Editing a nanobody against Drosophila Stellate protein CG33237

Target, Stellate protein CG33237 of Drosophila melanogaster: MSSSQNNNSSWIDWFLGIKGNQFLCRVPTDYVQDTFNQMGLEYFSEILDVILKPVIDSSSGLLYGDEKKWYGMIHARYIRSERGLIAMHRKYMRGDFGSCPNISCDRQNTLPVGLSAVWGKSTVKIHCPRCKSNFHPKSDTQLDGAMFGPSFPDIFFSLLPNLTSPLDDPRT

Starting nanobody: ELQLVESGGGLVQAGGSLTVSCAASGDTISLYSVGWSRQAPGKERELVAEIGTSGRTKYADTVKGRFTISRDNAKNTLYLQMNSLKPEDTAMYYCAAINVERIELVDHWGQGTQVTVSG

The predicted pose of the binder on its target:
């Protein structure tokens, strides 16, 4: 008989596996469970049980419907943390967010940005650090821009020298 | 623009009580989710209590039944009443406020007030 561990993919694993969600990084379970990181997320403890549970126990129509929003909010907080900046740096160096469509930027790797921190205002854009412009991503993503927020590229690029891993040199 | 100043910390015997306060200025605290965190030397920070804009409260398991968070929107002040204090409650206590429309940032912290529980 199969162990339950063979069917233990979480809601987070499922959500990150959806086509179009590849701009997101995985927020670690210990970060999500830390009540300090939950501050201001008034009903998050109820959502926490859902997002950490295996998806196989649910009809898709029985979820609260707010899980995406709350994951997006804690994701926006996480990517500003030291661990989250490192995780996003690795994705950036691999080119996971696409490149600048401006020909004069010579395929400059871009970073996701939200035009607003408020949920429901706009979809995610890509920010080019060379021309300083924001563009629609070429990928089929429909992620809410609040999952990244407007301050993320400024924070990320201001700290970029401190984020360099010896194994992730952009020249290699 | 929101500024937070904690006060009311001090030395207290185990089993005693203490109230810490957080005075806010520069903005109206009612627009924020607000709370108290603490950090003991050599330990990770811990959220102790939170009160949302709706008035809903949340407490760490380690303080439930002993601590009470409240706020007075007219005085723009947050309170933490601490009863049945234990040496393990010894920490620097910080108040914090999050604008619920910018929940990705924890923008506002005080400088802290020391609570020391002896005995």
């Amino acid at each position: 008989m199969s162990s339950s561990q063979n069917n233990n993919s979480s809601w987070i694993d499922w959500f990150l596996g959806i086509k179009g969600n590849q701009f997101l990084c995985r927020v670690p379970t210990d970060y999500v469970q830390d009540t300090f990181n939950q501050m201001g997320l008034e009903y998050f403890s109820e959502i926490l049980d859902v997002i950490l549970k295996p998806v196989i126990d649910s009809s898709s129509g029985l979820l609260y419907g707010d899980e995406k929003k709350w994951y997006g909010m804690i994701h926006a907080r996480y990517i500003r943390s030291e661990r989250g900046l490192i995780a996003m740096h690795r994705k950036y160096m691999r080119g996971d967010f696409g490149s600048c469509p401006n020909i004069s930027c010579d395929r400059q790797n871009t970073l996701p940005v939200g035009l607003s921190a408020v949920w429901g205002k706009s979809t995610v854009k890509i920010h080019c650090p060379r021309c300083k412009s924001n563009f629609h991503p070429k990928s089929d993503t429909q992620l809410d821009g609040a999952m990244f927020g407007p301050s993320f590229p400024d924070i990320f690029f201001s700290l970029l020298p401190n984020l360099t891993s010896p194994l992730d040199d952009p020249r290699t | 623009e929101l500024q937070l100043v904690e006060s009311g910390g001090g030395l207290v015997q185990a089993g005693g009580s203490l109230t810490v306060s957080c005075a806010a200025s520069g903005d109206t605290i009612s627009l924020y989710s607000v709370g108290w965190s603490r950090q003991a030397p050599g330990k990770e920070r811990e959220l102790v209590a939170e009160i949302g804009t709706s008035g809903r409260t949340k407490y760490a398991d380690t303080v439930k039944g002993r601590f009470t968070i409240s706020r007075d929107n007219a005085k723009n002040t947050l309170y933490l009443q601490m009863n049945s204090l234990k040496p393990e409650d010894t920490a620097m206590y910080y108040c914090a406020a999050i604008n619920v429309e910018r929940i990705e940032l924890v923008d506002h912290w005080g400088q802290g007030t020391q609570v020391t529980v002896s005995g």

Residues are numbered sequentially along each chain, without an antibody numbering scheme. All structures were computed, so every effect on binding is a prediction rather than a measurement.

The site combined exposed hydrophobic side chains with charged neighbours. Target Phe36 lay against the binder's framework residues Ser37, Arg45 and Trp109, while target Met39 sat among binder Leu47, Glu50, Ala96 and Ile98. The binder's CDR2 loop faced target Glu42, Tyr43 and Glu46, and its CDR3 loop reached target Met73, Ala76, Arg77 and Arg80. Each mutant was built on and compared with the baseline, the best design so far.

1. E50W+V106Y was predicted to be strongly deleterious. Binder Glu50, in CDR2, had touched target Met39 and hydrogen-bonded to the Gly40 backbone, whereas Val106 in CDR3 had no stable partner. The mutant could not be placed reliably. Replacing a polar contact with a bulky ring may have hurt, but the two edits were not separated.

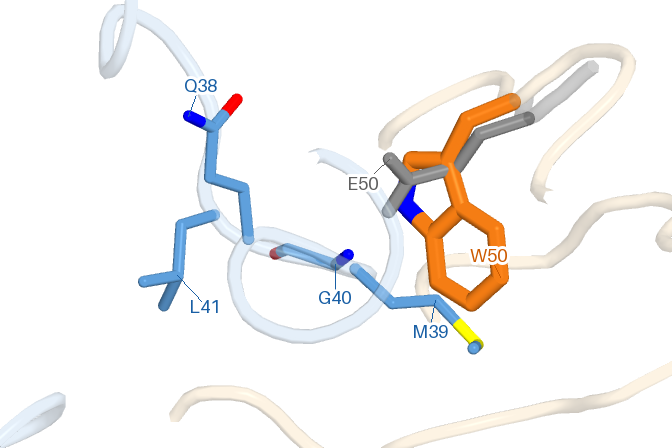
E50W near target Met39 and Gly40, with the old side chain gray, the new one orange and target residues blue. The close-ups each come from a single predicted structure, whose polar contacts are dashed; the text follows the consensus of the predictions, so the two can differ.

2. I103L+E104A ranked lower than the baseline. Binder Ile103 had rested on target Leu41 and Met73, with its backbone hydrogen-bonded to Arg77. Ala104 took over the Met73 and Arg77 contacts, giving up those of Glu104 with target Ala76 and Arg80, while Leu103 moved to target Ala117 and Ala146. CDR3 appeared to have slipped by one residue.

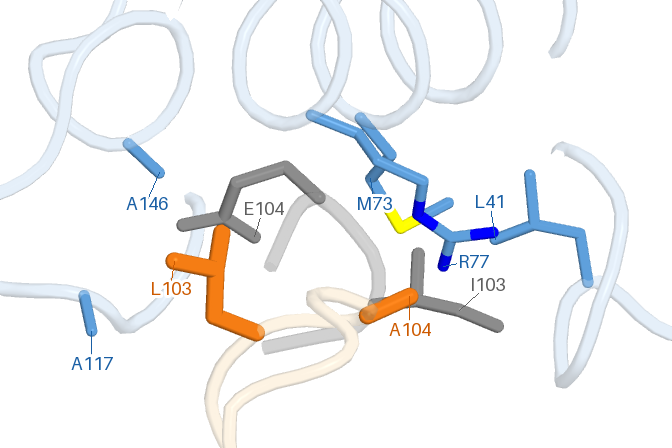
I103L+E104A near target Met73, Arg77 and Ala117, with the old binder laid onto the new pose.

3. R56H lowered predicted affinity. Arg56 in CDR2 had formed a salt bridge with target Glu46, bonded to the Glu42 backbone and lain against Tyr43. Histidine is shorter and mostly uncharged, so it probably served this acidic patch poorly, although no dependable pose emerged to confirm that.

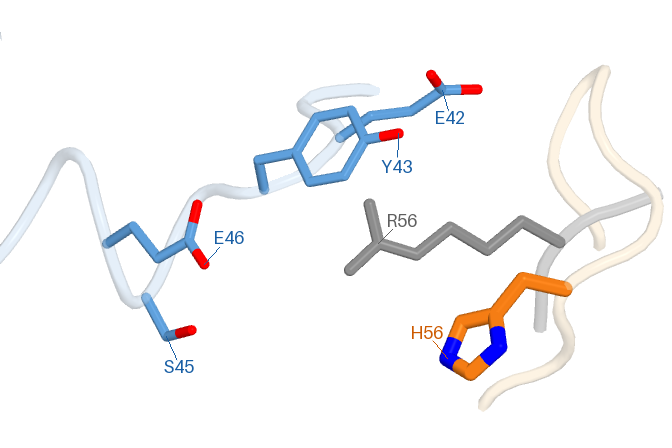
R56H beside target Glu42, Tyr43 and Glu46.

4. R102W made the nanobody less likely to bind, by the model. Arg102 in CDR3 had only grazed target Ala117, and the mutant's placement was uncertain, so the contacts did not explain the loss.

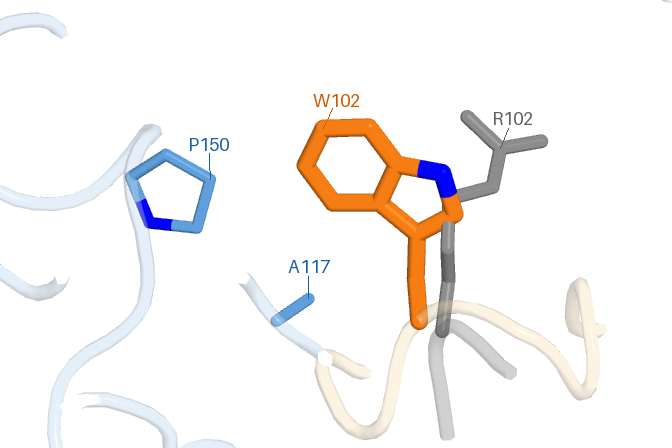
R102W with target Ala117 and Pro150.

5. I103P was predicted to be neutral and was not kept. Binder Pro103 lost target Leu41 but retained Met73 and the backbone hydrogen bond to Arg77. Proline has no amide hydrogen, yet its carbonyl can still accept such a bond, which may explain the tolerance.

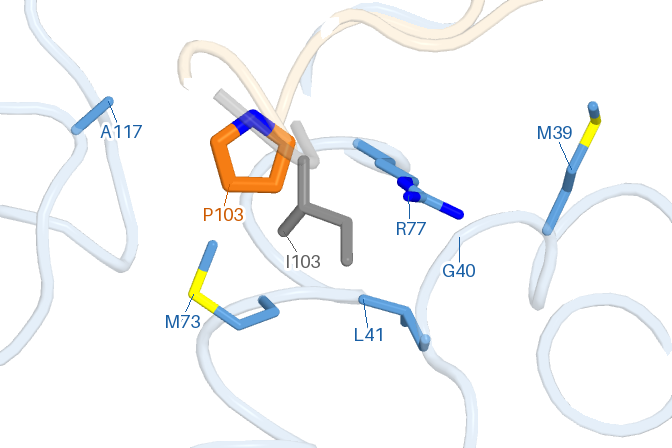
I103P near target Leu41, Met73 and Arg77.

6. I103P+E104P ranked about level with the baseline, which stayed in place. Binder Pro103 now met target Arg80 and Ser151, and Pro104 lay against target Arg77 and Arg80. Binder Leu105 gained packing as Leu47 and Ala96 lost target Met39, so gains and losses may have cancelled.

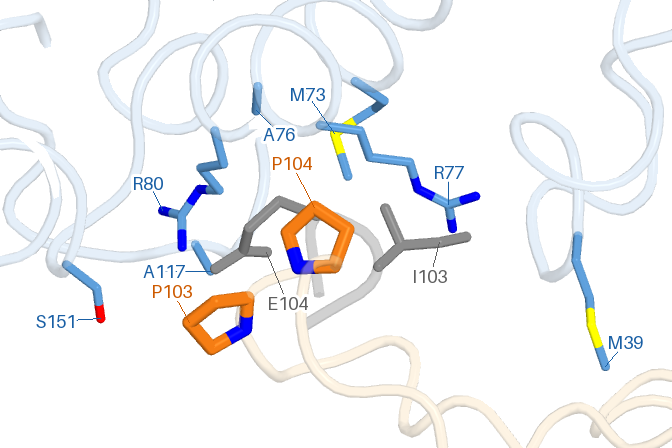
I103P+E104P with target Arg77, Arg80 and Ser151.

7. I98V was predicted to be beneficial and became the baseline. This CDR3 residue touched target Met39 both before and after, so the contacts alone did not explain the gain. Valine keeps isoleucine's branched shape with one carbon fewer, and perhaps fitted a tight space more easily.

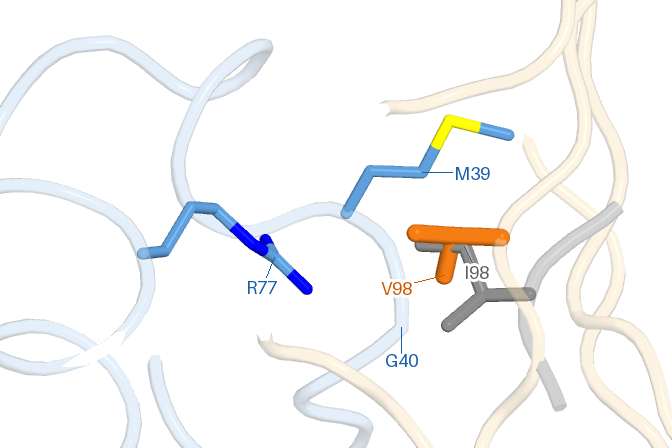
I98V beside target Met39 and Gly40.

8. I103L+L105Y left predicted affinity about unchanged and was not carried forward. Binder Leu103 kept the isoleucine's contacts and added target Gly40. Binder Leu105 had lacked a steady partner, whereas Tyr105 reached target Arg80 and Ile155 and hydrogen-bonded to Ser151. A more extensive interface thus did not guarantee a higher rank.

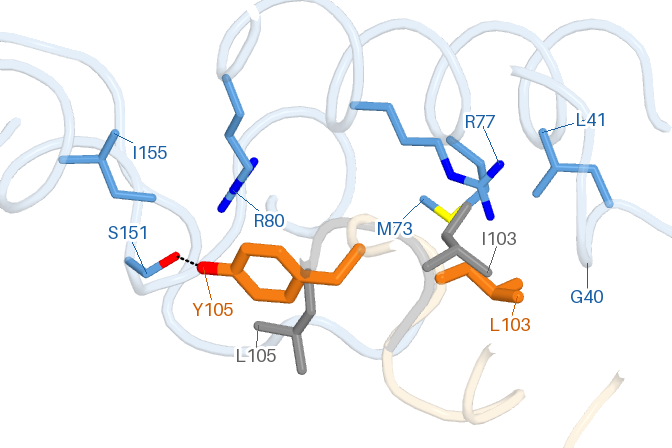
I103L+L105Y with target Met73, Arg80, Ser151 and Ile155.

9. V98W+D107F ranked far lower. In CDR3, Val98 had sat against target Met39, and Asp107 had only brushed target Phe36. The mutant had no trustworthy pose. Tryptophan plausibly overfilled the space beside Met39, though the phenylalanine may also have contributed.

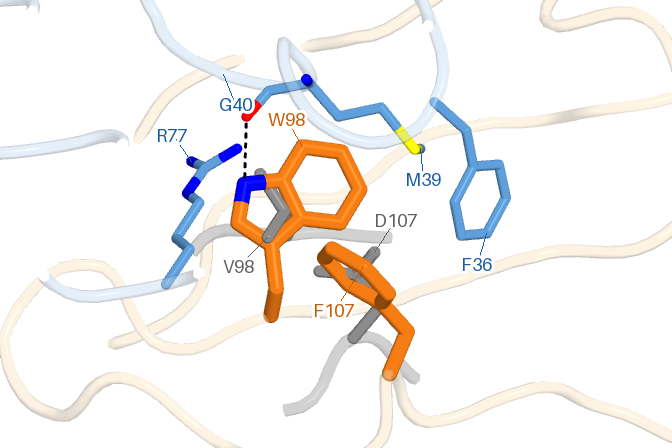
V98W+D107F near target Phe36 and Met39.

10. S54D was neutral in the predictions and was set aside. Ser54 in CDR2 had hydrogen-bonded to target Glu42, and aspartate instead put a like charge beside it. Binder Arg56 also lost its salt bridge to target Glu46. New contacts between binder Arg45 and the target's terminal Arg171 and Thr172 may have compensated.

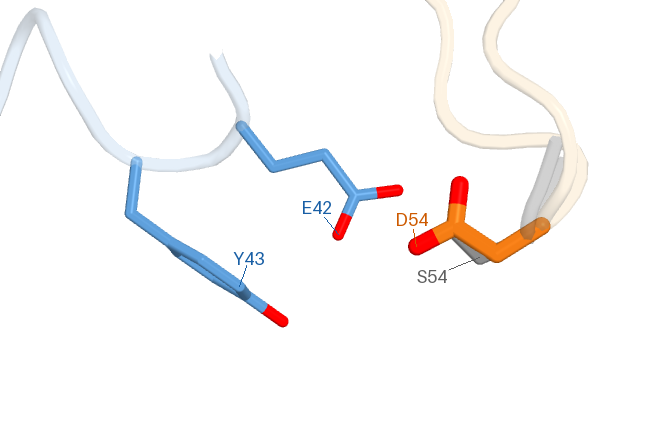
S54D beside target Glu42 and Tyr43.

11. V34Y+V98L made the modelled interaction much weaker. Binder Val98 had packed against target Met39, which Val34 in CDR1 just reached. No reliable pose was found. Both edits added bulk near the same methionine, suggesting crowding, but neither could be blamed alone.

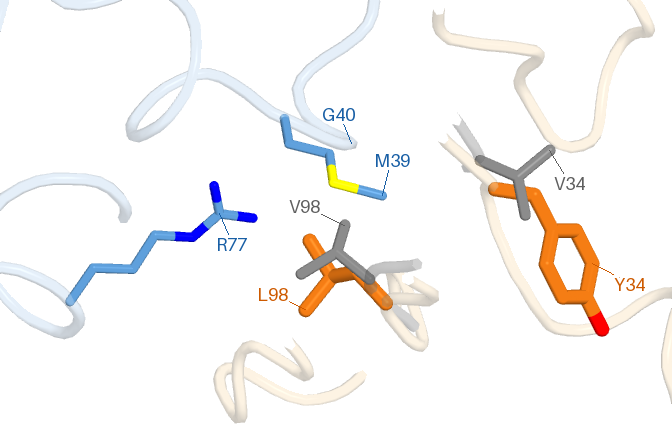
V34Y+V98L with target Met39, Gly40 and Arg77.

12. A97M+E104M was predicted to be deleterious. In CDR3, Met97 scarcely touched target Met39, like the alanine before it. Met104 kept target Arg80 but lost Ala76, and it lacked glutamate's complementary charge. The whole pose shifted, separating binder Ala96 from target Met39 and breaking the salt bridge between binder Arg56 and target Glu46.

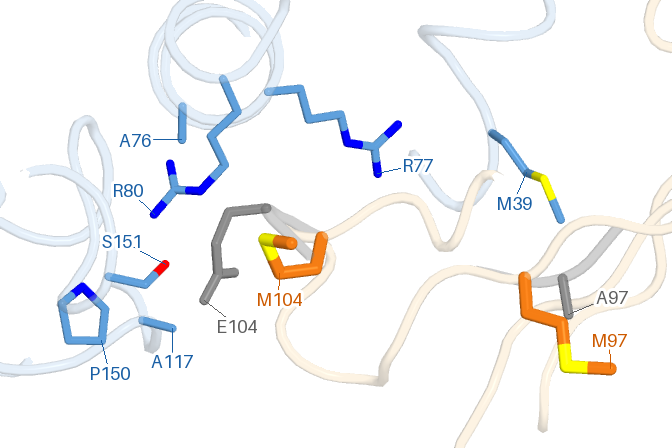
A97M+E104M near target Met39, Ala76 and Arg80.

13. I103L+V106I raised predicted affinity, and both edits joined the baseline. Binder Leu103 reproduced the isoleucine's contacts. Binder Ile106 reached target Phe36, Asn37 and Arg77, where valine had made no lasting contact. The longer hydrophobic side chain at 106 was a plausible source of the gain, although that edit was not tested alone.

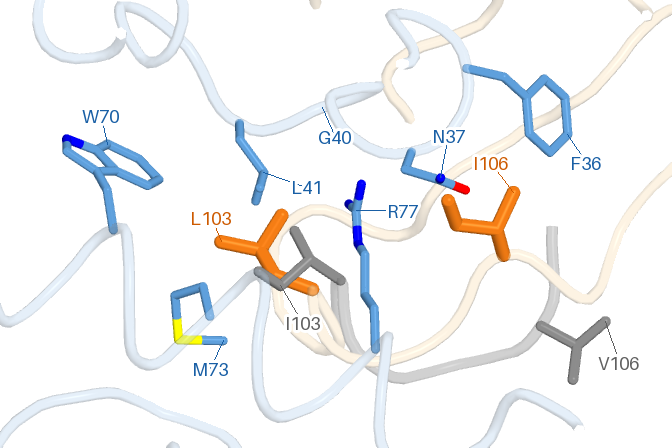
I103L+V106I with target Phe36, Asn37, Met73 and Arg77.

14. I106K sharply lowered predicted affinity. Binder Lys106 gave up the packing against target Phe36, Asn37 and Arg77, keeping only a glancing touch on Phe36. Binder Leu103 also lost its backbone bond to target Arg77. A positive charge probably suited neither the hydrophobic surface nor the neighbouring arginine.

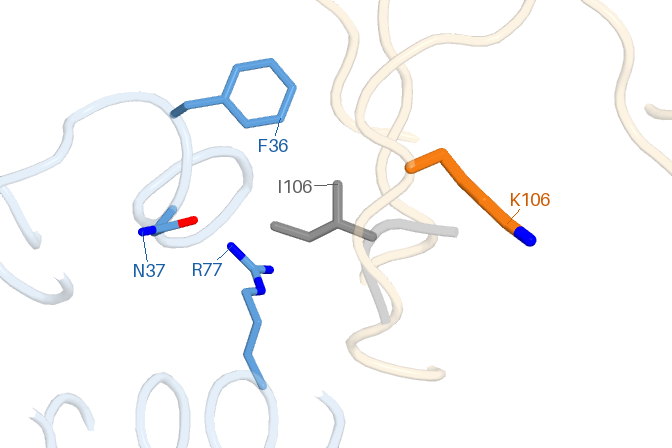
I106K beside target Phe36, Asn37 and Arg77.

15. R56K+L103P ranked higher and became the baseline. Binder Lys56 hydrogen-bonded to target Tyr43, replacing the arginine's packing there and its salt bridges to Glu42 and Glu46. Binder Pro103 kept target Met73 and Arg77 but lost Leu41. These contacts did not account for the gain. Proline may have stiffened CDR3 usefully, but it had been neutral in mutant 5, and neither edit was isolated here.

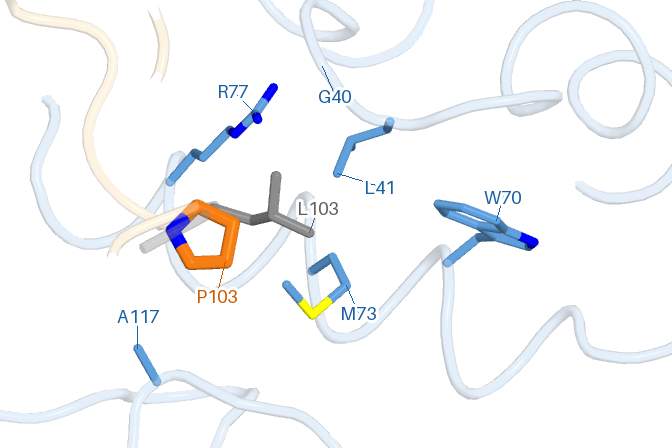
L103P near target Leu41, Met73 and Arg77.

16. V98Y made binding far less likely, by the model. Binder Tyr98 lay against target Gly40 and Arg77 instead of Met39, and binder Leu47 and Ala96 lost Met39 too. This single edit gave the clearest evidence that a large side chain at 98 disrupted packing around the methionine.

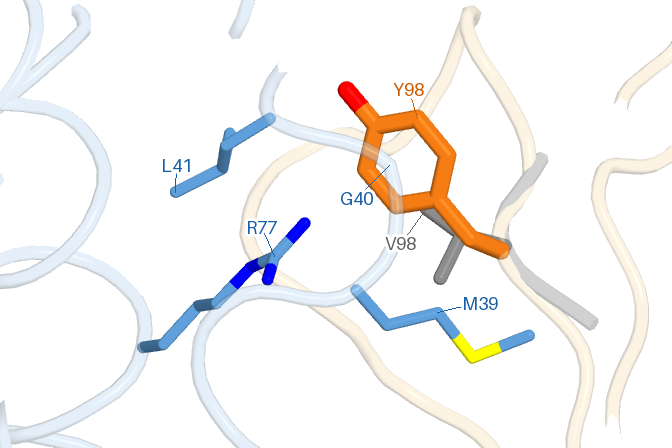
V98Y with target Met39, Gly40 and Arg77.

17. V34M+E104A weakened the modelled interaction. Binder Met34 still only skimmed target Met39, while Ala104 traded target Ala76 and Arg80 for Met73. Framework Arg45 lost its polar bonds to target Asp34 and Asn37. As in mutant 2, removing the binder's Glu104 accompanied a decline, again alongside another edit.

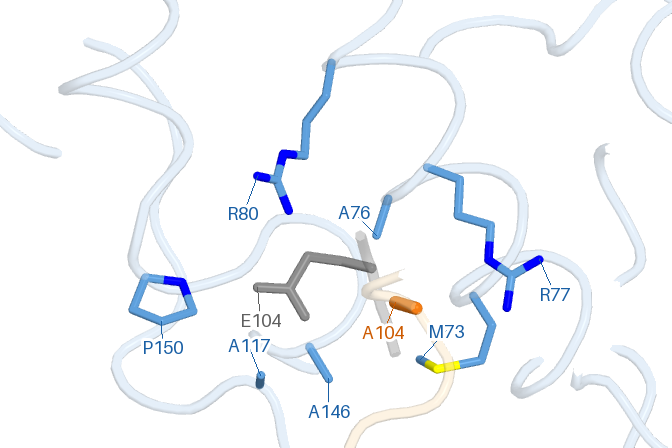
E104A near target Met73, Ala76 and Arg80.

18. P103L+L105Y ranked lower. Binder Leu103 added target Leu41 and Trp70, and Tyr105 turned a marginal touch on target Arg80 into packing and bonded to Ser151. However, binder Leu47 lost target Met39 and its backbone bond to Thr35, and binder Lys56 lost its bond to target Tyr43. Those losses may have outweighed the local gains.

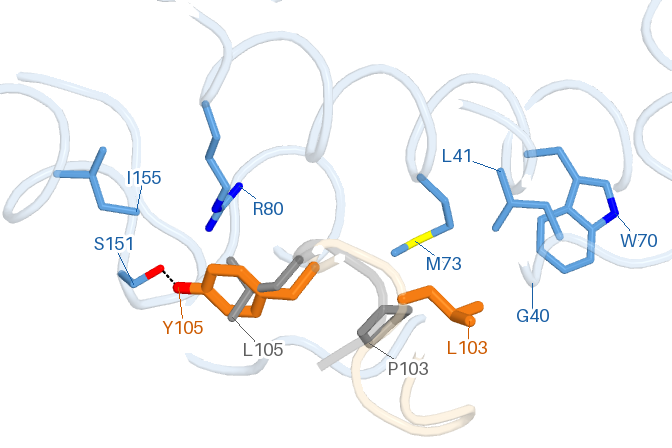
P103L+L105Y with target Leu41, Trp70, Arg80 and Ser151.

The best design was mutant 15, carrying R56K+I98V+I103P+V106I relative to the start. It ranked far higher than the starting nanobody, and its interface was predicted with confidence.

Final sequence: ELQLVESGGGLVQAGGSLTVSCAASGDTISLYSVGWSRQAPGKERELVAEIGTSGKTKYADTVKGRFTISRDNAKNTLYLQMNSLKPEDTAMYYCAAVNVERPELIDHWGQGTQVTVSG

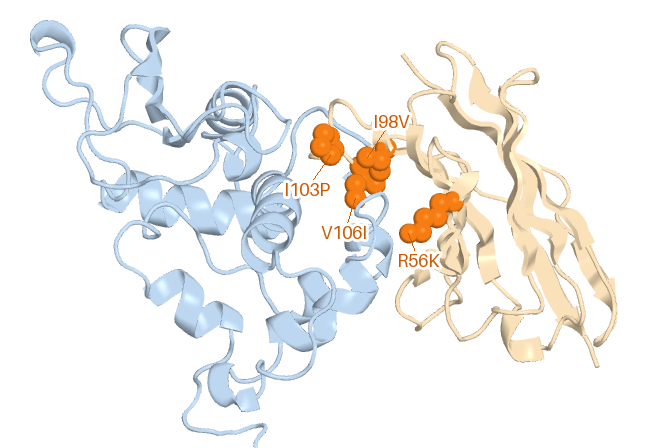
The whole final complex, with the target pale blue, the binder pale orange and the side chains that differ from the start as orange spheres.

The predictions favored a close hydrophobic fit around target Phe36 and Met39. Binder Ser37, Arg45, Ala96, Ile106 and Trp109 surrounded the phenylalanine, while Leu47, Ala96 and Val98 held the methionine. Binder position 98 did best with a small branched side chain, and the best designs had isoleucine at 106. Polar contacts bordered this core: binder Arg45 with target Asp34 and Asn37, Glu50 with the target's Gly40 backbone, Lys56 with target Tyr43, and Lys58 with target Ser45.

At binder position 56, the predictions favored a long, positively charged side chain. Position 103 accepted isoleucine, leucine or proline, each able to rest on target Met73 and preserve the backbone bond to Arg77. Glutamate remained at binder position 104 beside target Arg80, although proline was tolerated there in one pair. The predictions argued most clearly against bulk at binder position 98, lysine at 106, histidine at 56 and tryptophan at 102, and more tentatively against enlarging positions 34 and 50 or adding peripheral contacts at the expense of target Met39.